The target here is a DUF4142 domain-containing protein from Nonomuraea, a member of a family named for a domain of unknown function.

Target sequence: MRRSHLSLLLAAVAAAATAGCGGGVTDSSASSEASSSASAPAGHASGQDRAWMRQLHLGGLAELHAAKLAQDKGSQDVKALGDTLVKDHGTLDEQLVRTAERHGVRLPTGLSTAQQKEAVALEKAGHARFDRRFVKEMAQSHKRAISSTKREIKKGSAPEIVSLAKSTLPSLEHHLAMLREADGS

The site is mostly helical. L61, L64, H65, K68 and L69 form one patch, Q116, A119 and E123 another, and a loop from R106 to S112 runs alongside. So it mixes greasy leucines with polar and charged groups.

The binder is a nanobody, numbered sequentially along the chain shown.

Starting binder: QVQLVESGGGSVQAGGSLRLSCVASGDTFSIRTMGWFRQAPGKEREGVAALITLIGVAYYADSVKGRFTVSLDNAKNTVYLQMNSLKPEDTALYYCAADLSLSADTLSPENYDYWGQGTQVTVSA

This is the structural model for those sequences.
């Protein structure tokens, strides 16, 4: 296959094709209503809108991953936090993915290198260190997500994406409050 | 130390469906991502679908979105690729792959540690 080009020319190749793929409506969750409003108005996603959606998705993947580890390795209270985070961020991510598809926004197709390292470190932590590390990491990520979401509410352009940000903010703030209470305990 | 065995390939007319299976054995608890790849004659291997096993999040190549679905049966250590509305362009040798590390690009073949032998899918016009 290597067309003699050392496939270096395939920069366009894999990257482009694979990058687009983060889309999958992931099966079933695609809203049938998306088709009725698929002819998006001239207000397609701005650079700010796209950046916010990508950041939220990437953060959400890392948080889901950590929350799943918490369901397995956490103390009873941390397992309960994990349960809540898995449910809420799973629901949010489904909505985010559908919205991104309606606006032609490509989302990341996996965790960043830094997130991979954090996930491994959390996975290797002993029980007491796991709880503390989990709560601190989740609180930090929620602070970043809240700040980014507030920026989208203020500076975003596409009405549907800004509306998603407005509806997302209360959940993120609630999660941060829970995490701060657990950190104080 | 992971072995992957694909099955379910075959010939089908355009518009038809096939379901591929990939059974994993060996060090399966270390698998973090399962991927499906395909290679048509004279072309490079390309990502089709991938699943981050812990969180159940799936990604698809643009060319198969809405037609293909990846799923996992943890109890059987088996990942499936349901392929609907098949086109002649989907004709290829399909590979299952496993990544034991987390990847930033789950549809890139260079990120996968273990590979199956492949199963042929042929879609006639």
């Amino acid at each position: 296959m290597r067309r003699s080009h050392l496939s270096l020319l395939l920069a366009a190749v894999a990257a482009a094709a694979t990058a687009g793929c983060g889309g999958g409506v992931t099966d079933s969750s695609a809203s049938s209503e998306a088709s009725s409003s698929a002819s998006a108005p001239a207000g397609h996603a701005s650079g700010q809108d796209r950046a916010w959606m990508r950041q939220l998705h990437l953060g959400g993947l890392a948080e889901l991953h950590a929350a799943k580890l918490a369901q397995d390795k956490g103390s009873q209270d941390v397992k309960a936090l994990g349960d809540t985070l898995v449910k809420d961020h799973g629901t949010l991510d489904e909505q985010l993915v559908r919205t991104a598809e309606r606006h032609g926004v490509r989302l990341p197709t996996g965790l960043s290198t830094a997130q991979q390292k954090e996930a491994v470190a959390l996975e290797k932590a002993g029980h007491a260190r796991f709880d503390r590390r989990f709560v601190k990491e989740m609180a930090q990520s929620h602070k970043r997500a809240i700040s980014s979401t507030k920026r989208e509410i203020k500076k975003g352009s596409a009405p549907e994406i800004v509306s998603l940000a407005k509806s997302t903010l209360p959940s993120l703030e609630h999660h941060l409050a829970m995490l701060r209470e657990a950190d104080g305990s | 130390q992971v072995q992957l065995v694909e099955s379910g390939g075959g010939s089908v007319q355009a518009g038809g469906s096939l379901r591929l299976s990939c059974v994993a054995s060996g060090d399966t608890f270390s698998i973090r991502t399962m991927g499906w790849f395909r290679q048509a004659p004279g072309k490079e291997r390309e990502g089709v679908a991938a699943l981050i096993t812990l969180i159940g999040v799936a990604y698809y190549a643009d060319s198969v979105k809405g037609r293909f679905t990846v799923s996992l049966d943890n109890a059987k250590n088996t990942v499936y690729l349901q392929m609907n509305s098949l086109k002649p362009e989907d004709t290829a040798l399909y590979y299952c792959a496993a990544d034991l590390s987390l990847s930033a690009d789950t549809l890139s073949p260079e990120n996968y540690d273990y590979w199956g032998q492949g199963t042929q899918v042929t879609v006639s016009a």

In the starting model, binder R32 (CDR1) forms a salt bridge with target E123. CDR2 supplies L54, I55, V57 and Y59, while CDR3 supplies L102 and T106. Everything below, structures and verdicts alike, is computed from predicted complexes; nothing has been measured.

## Candidate 1: V57->I with L102->S

If you make V57->I and L102->S together in this binder, predicted binding to the target goes down. In the parent, V57 (CDR2) rests against target L61, and L102 (CDR3) sits against H65 and Q116, with its backbone hydrogen-bonded to Q116. The variant's placement isn't reliable enough to read new contacts. Serine gives up most of leucine's greasy surface, which may contribute, but the pair can't be separated. The parent stays.

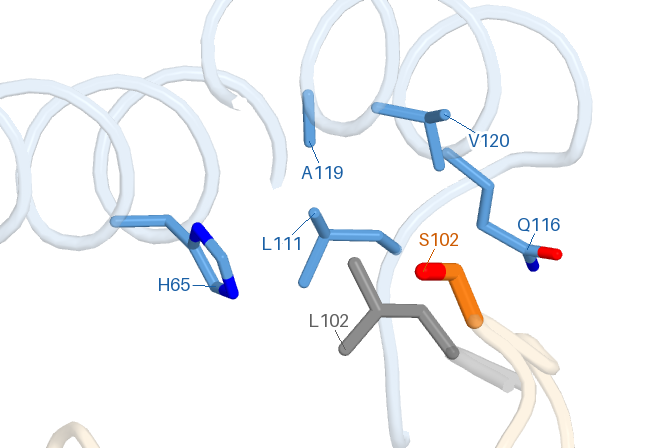
L102->S laid onto the earlier design's pose, near target H65, L111, Q116, A119 and V120, with the old side chain gray, the new one orange and the target's residues blue. Throughout, dashed lines are the polar contacts of just the one model drawn; only those that persist from model to model count as bonds in the text.

## Candidate 2: T33->V with L54->S

annotation // T33->V plus L54->S // predicted: probably a worse binder. T33 (CDR1) has no steady contact with the target. L54 (CDR2) does: it lies against H65, K68 and L69. The model can't place this variant dependably, so its contacts are unknown. A likely factor is that small, polar serine can't fill leucine's place, though T33->V came along too. The parent is unchanged.

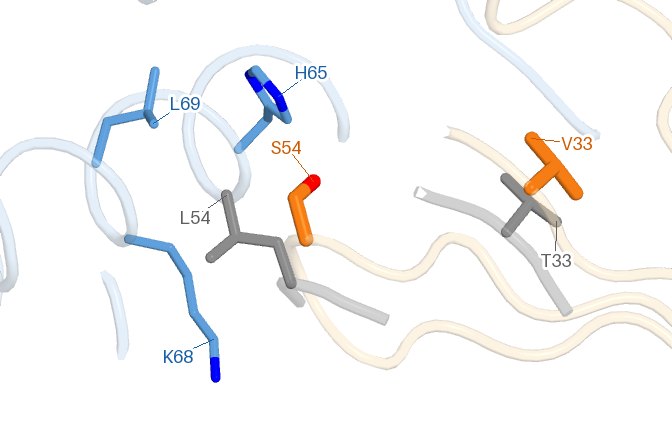
T33->V and L54->S, with target H65, K68 and L69.

## Candidate 3: L102->S with S103->Y

Our calculations indicate that L102->S plus S103->Y strongly favors complex formation with the target. Both sit in CDR3. S102 keeps only a contact with Q116, losing leucine's touch on H65 and its backbone hydrogen bond. S103 had only grazed the target; Y103 hydrogen-bonds to H65 and E123, lies against H65, L111, A119 and E123, and makes backbone hydrogen bonds with L111 and Q116. The binder also shifts, and T106 gains a backbone-to-backbone hydrogen bond with T109. Tyrosine probably helps by being both large and polar, but the replacements were tested together. This pair becomes the new parent.

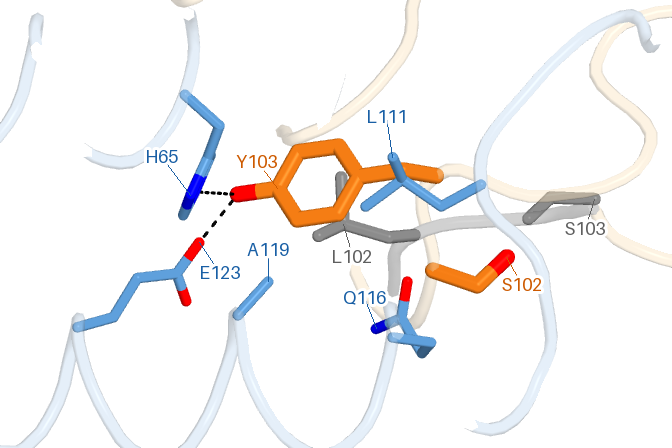
L102->S and S103->Y, with target H65, L111, Q116, A119 and E123.

## Candidate 4: Y59->L

If Y59->L is engineered into this binder, the target is predicted to find it a much looser partner. Y59 (CDR2) hydrogen-bonds to target H57 and packs against H57, T109 and G110. L59 has no dependable modelled position. Leucine is greasy but lacks an aromatic ring, and that loss may be what hurts. The parent keeps Y59.

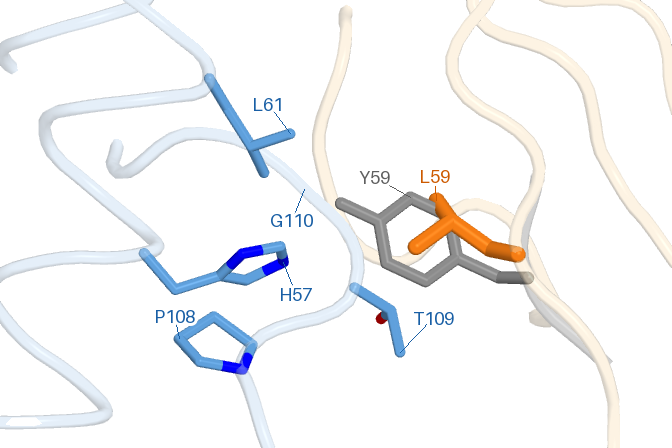
Y59->L, with target H57, L61, P108, T109 and G110.

## Candidate 5: Y59->R with Y103->Q

For the Y59->R, Y103->Q variant, we'd expect binding to be far weaker than the parent's. Y59 (CDR2) contacts H57, T109 and G110, and Y103 (CDR3) bridges H65, L111, Q116 and E123. Both aromatic rings go at once, and the model offers no trustworthy new contacts. Losing that ring surface is a plausible reason, but the result can't say which position matters more. The parent carries on.

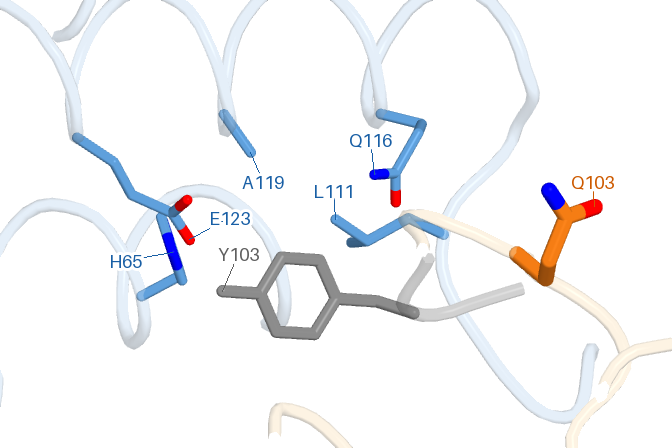
Y103->Q laid onto the earlier design's pose, near target H65, L111, Q116, A119 and E123.

## Candidate 6: I55->E

In the I55->E variant, the interaction with the target is predicted to be greatly weakened. I55 (CDR2) nestles against target L64 and H65. No reliable arrangement emerges for E55. Glutamate brings a negative charge to a spot where isoleucine was meeting leucine, which probably costs more than it returns. This was a single replacement, so the predicted loss belongs to it alone. I55 stays in the parent.

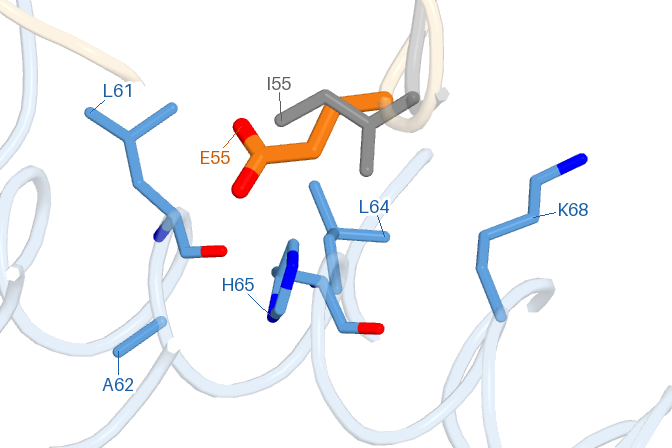
I55->E laid onto the earlier design's pose, near target L61, A62, L64, H65 and K68.

## Candidate 7: V57->I with Y59->F

If you make V57->I and Y59->F together in this binder, predicted binding to the target goes up. Both are in CDR2. V57 touched only L61; I57 reaches L61 and L64. Y59 loses its hydrogen bond to H57 along with its contacts to H57 and G110, but F59 keeps T109 and adds L61. The pose moves, and the backbone of A104 (CDR3) picks up a hydrogen bond to Q116. The extra greasy contact with the two leucines may outweigh the lost hydrogen bond, though neither replacement can be credited alone. Both enter the parent.

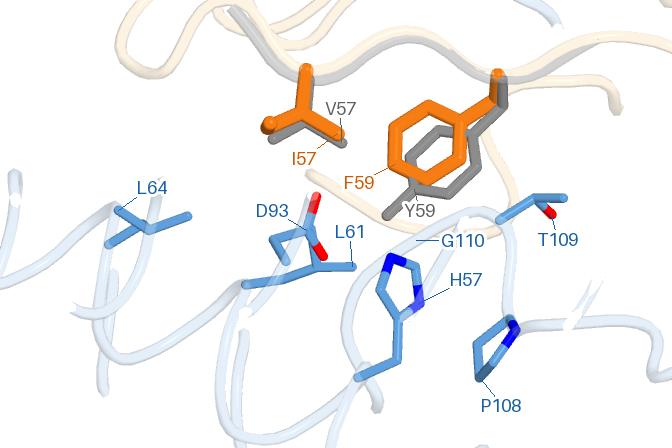
V57->I and Y59->F, with the old binder laid onto the new pose, near target H57, L61, L64, D93, P108, T109 and G110.

## Candidate 8: I57->S with F59->L

annotation // I57->S plus F59->L // predicted: probably a much worse binder. In the parent, I57 lies on L61 and L64, and F59 on L61 and T109, both from CDR2. The variant's pose is too uncertain to yield contacts. Serine sheds greasy surface and leucine sheds the ring, so either could contribute. The parent is retained.

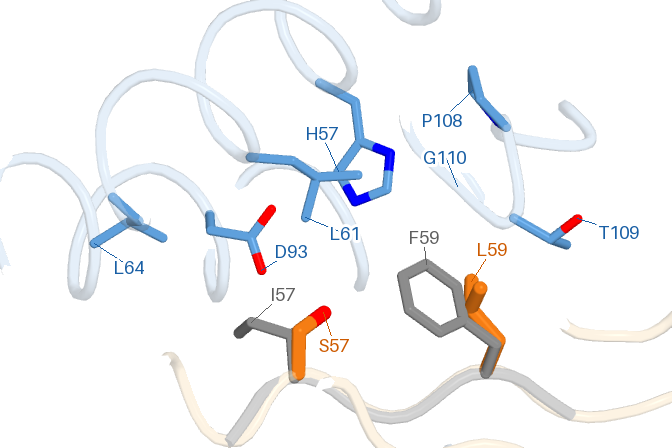
I57->S and F59->L laid onto the earlier design's pose, near target H57, L61, L64, D93, P108, T109 and G110.

## Candidate 9: I31->E with I55->E

Our calculations indicate that I31->E plus I55->E strongly disfavors complex formation with the target. I31 (CDR1) makes no steady contact, while I55 (CDR2) now covers L64, H65 and K68. Neither glutamate can be placed with confidence. The fall matches that of I55->E by itself, again consistent with a charge fitting poorly beside L64; what I31->E adds is unclear. The parent holds.

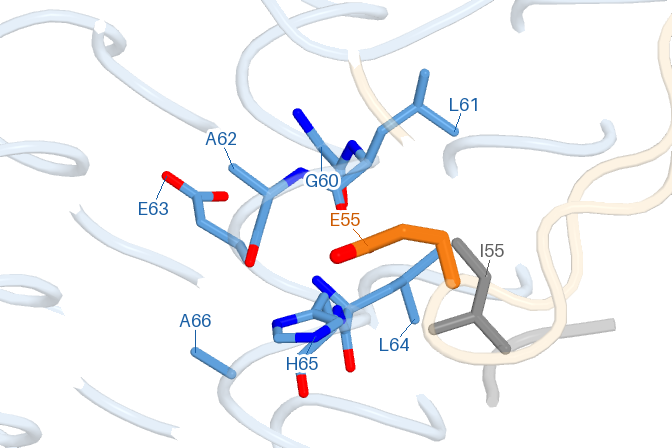
I55->E laid onto the earlier design's pose, near target G60, L61, A62, E63, L64, H65 and A66.

## Candidate 10: G56->T with D105->N

If G56->T and D105->N are engineered into this binder, the target is predicted to find it a much looser partner. G56 (CDR2) has no steady contact, and D105 (CDR3) merely brushes T109. No dependable pose exists for the variant. So little contact was at stake that the interface doesn't explain such a large drop. The parent stands.

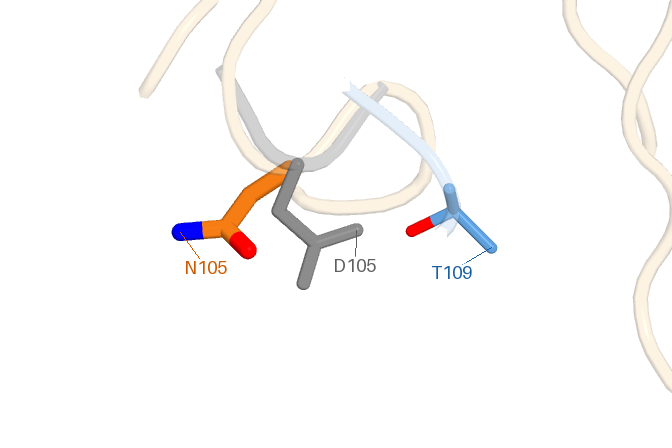
D105->N laid onto the earlier design's pose, near target T109.

## Candidate 11: F29->Y with F59->V

For the F29->Y, F59->V variant, we'd expect binding to be far weaker than the parent's. F29 (CDR1) doesn't steadily touch the target; F59 (CDR2) rests on L61 and T109. The new contacts can't be read. Valine is greasy but small and ringless, which may leave the space around L61 and T109 poorly filled. F29->Y can't be ruled out as a contributor. The parent remains.

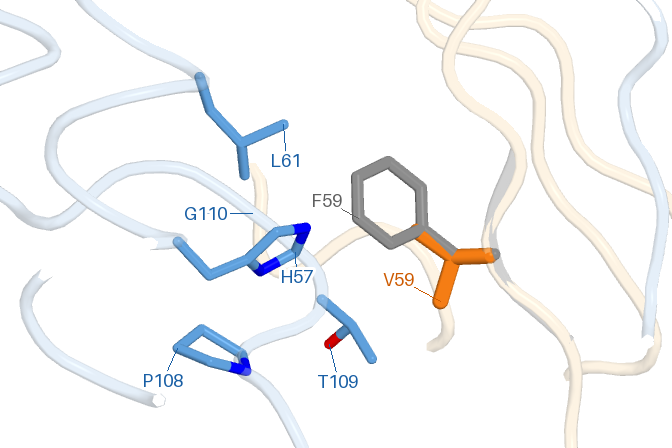
F59->V laid onto the earlier design's pose, near target H57, L61, P108, T109 and G110.

## Candidate 12: Y103->E

In the Y103->E variant, the interaction with the target is predicted to be greatly weakened. This time the new contacts are visible. E103 (CDR3) keeps a hydrogen bond to H65 and the backbone pairing with L111, but it loses the hydrogen bonds to E123 and Q116 and all of tyrosine's packing. The pose shifts, and A104's backbone also lets go of Q116. A negative side chain near target E123 is probably unwelcome. Y103 stays in the parent.

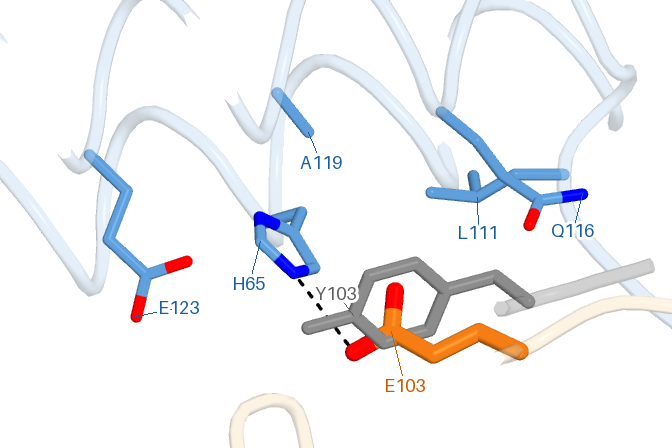
Y103->E, with target H65, L111, Q116, A119 and E123.

## Candidate 13: F59->N

If you make F59->N in this binder, predicted binding to the target goes down sharply. F59 (CDR2) lies against L61 and T109, and the model finds no settled position for N59. Asparagine is small and polar, so it probably can't replace the ring's greasy contact with L61. The parent keeps F59.

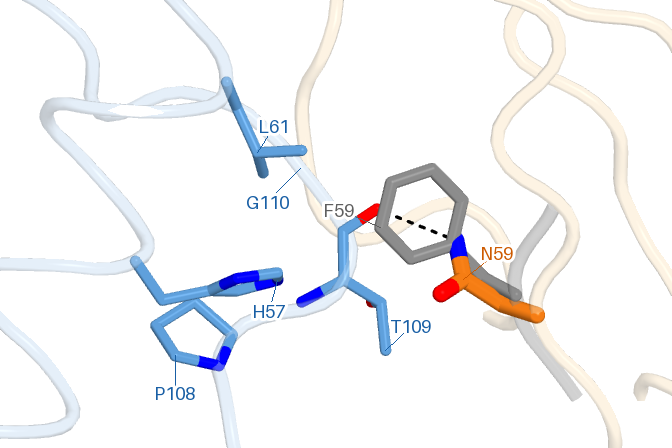
F59->N, with target H57, L61, P108, T109 and G110.

## Candidate 14: S30->D with D105->G

annotation // S30->D plus D105->G // predicted: probably a much worse binder. S30 (CDR1) has no steady contact and D105 (CDR3) only skims T109. The variant's pose is unreliable, and the parent's contacts don't account for the size of the loss. The parent goes forward unchanged.

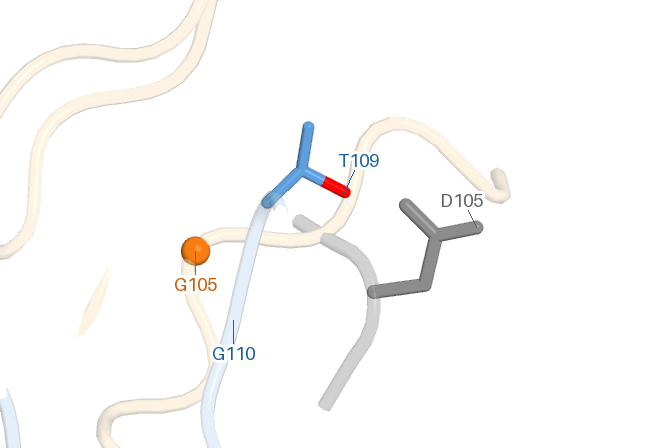
D105->G laid onto the earlier design's pose, near target T109 and G110.

## Candidate 15: L54->M with S102->G

Our calculations indicate that L54->M plus S102->G strongly disfavors complex formation with the target. L54 (CDR2) covers H65, K68 and L69, whereas S102 (CDR3) has only a slight touch on Q116. Neither new residue is placed reliably. Methionine is also greasy, so the contacts give no clear reason for so large a drop. The parent stays.

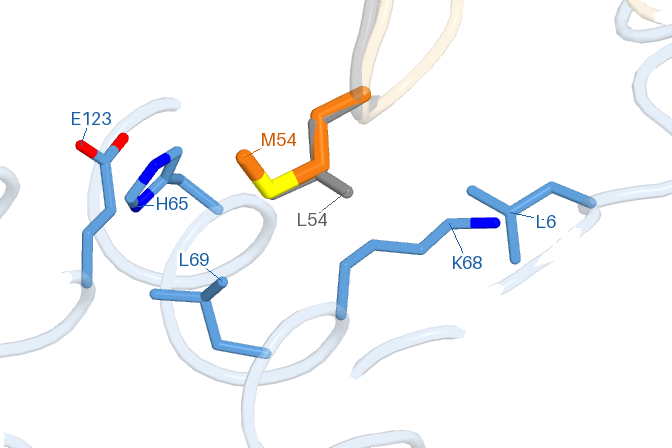
L54->M laid onto the earlier design's pose, near target L6, H65, K68, L69 and E123.

## Candidate 16: A104->L

If A104->L is engineered into this binder, the target is predicted to find it a tighter partner. In the parent, A104 (CDR3) meets Q116 through a backbone hydrogen bond. L104 gives that up, and its side chain packs against Q116 instead, with a shift in pose. The larger side chain probably buries more surface there. L104 joins the parent.

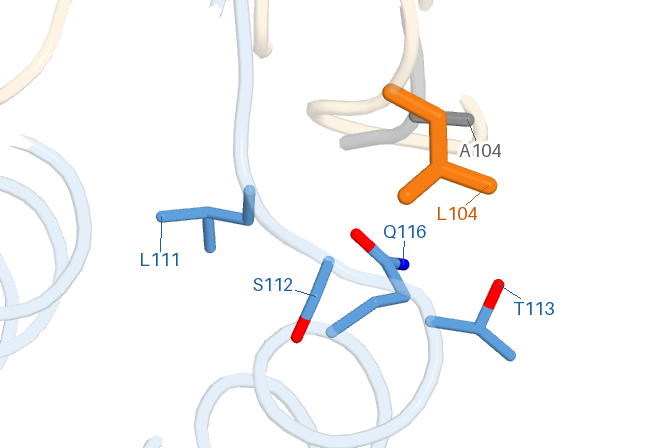
A104->L, with target L111, S112, T113 and Q116.

## Candidate 17: T53->W with I55->L

For the T53->W, I55->L variant, we'd expect binding to be weaker than the parent's. Both lie in CDR2. T53 had no steady contact; W53 lands on target R3, and the backbones of T28, F29 and I31 (CDR1) hydrogen-bond to R3 as well. L55 holds L64 and H65 and adds K68, but the pose shifts and I57 loses L64. With more contacts gained than lost, the contact list doesn't explain the decline. The parent is kept.

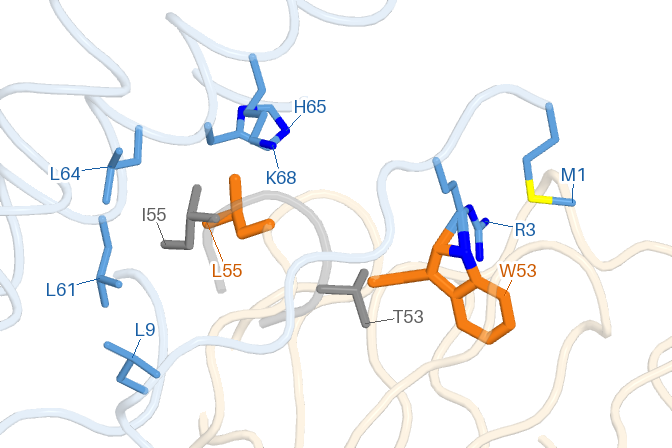
T53->W and I55->L, with target M1, R3, L9, L61, L64, H65 and K68.

## The best design, and what this target wants

The best design is candidate 16, predicted to be far better than the start. It carries V57->I, Y59->F, L102->S, S103->Y and A104->L.

Best binder: QVQLVESGGGSVQAGGSLRLSCVASGDTFSIRTMGWFRQAPGKEREGVAALITLIGIAFYADSVKGRFTVSLDNAKNTVYLQMNSLKPEDTALYYCAADLSSYLDTLSPENYDYWGQGTQVTVSA

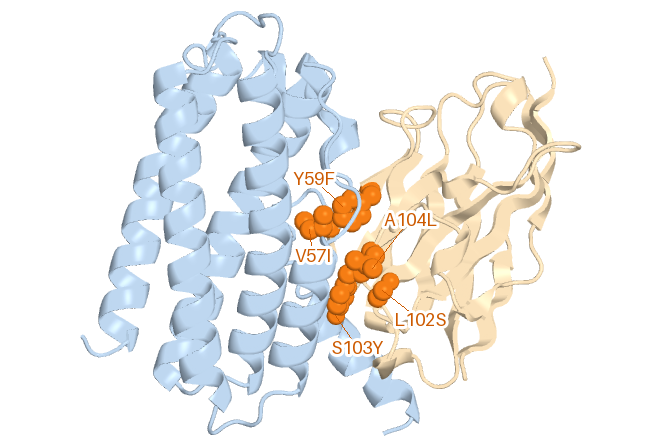
The whole complex, target pale blue and binder pale orange, with the side chains that differ from the start shown as orange spheres.

The predictions favor a greasy CDR2 against the L61, L64 and H65 helix. Position 55 wants an uncharged, greasy side chain: glutamate fails there even alone, while leucine was tested only beside T53->W. Position 57 seems to suit isoleucine, though it was never tested by itself. Position 59 wants an aromatic ring. Leucine and asparagine each fail alone, and arginine and valine fail in pairs, while phenylalanine does well alongside I57 without tyrosine's hydrogen bond. Keep L54 too, as serine and methionine both fell in pairs.

In CDR3, position 103 wants tyrosine, which is large, aromatic and able to hydrogen-bond near H65 and E123. Avoid glutamate there; glutamine is doubtful, having been tried only with Y59->R. Position 104 favors leucine against Q116. Treat G56 and D105 cautiously, since pairs touching them fell for reasons the contacts don't show.

Some modelled contacts were never varied: R32 with E123, D62 with R106, Y60 with V25 and T26, and T106 and L107 with T109. Keeping them is the cautious choice, not a tested lesson.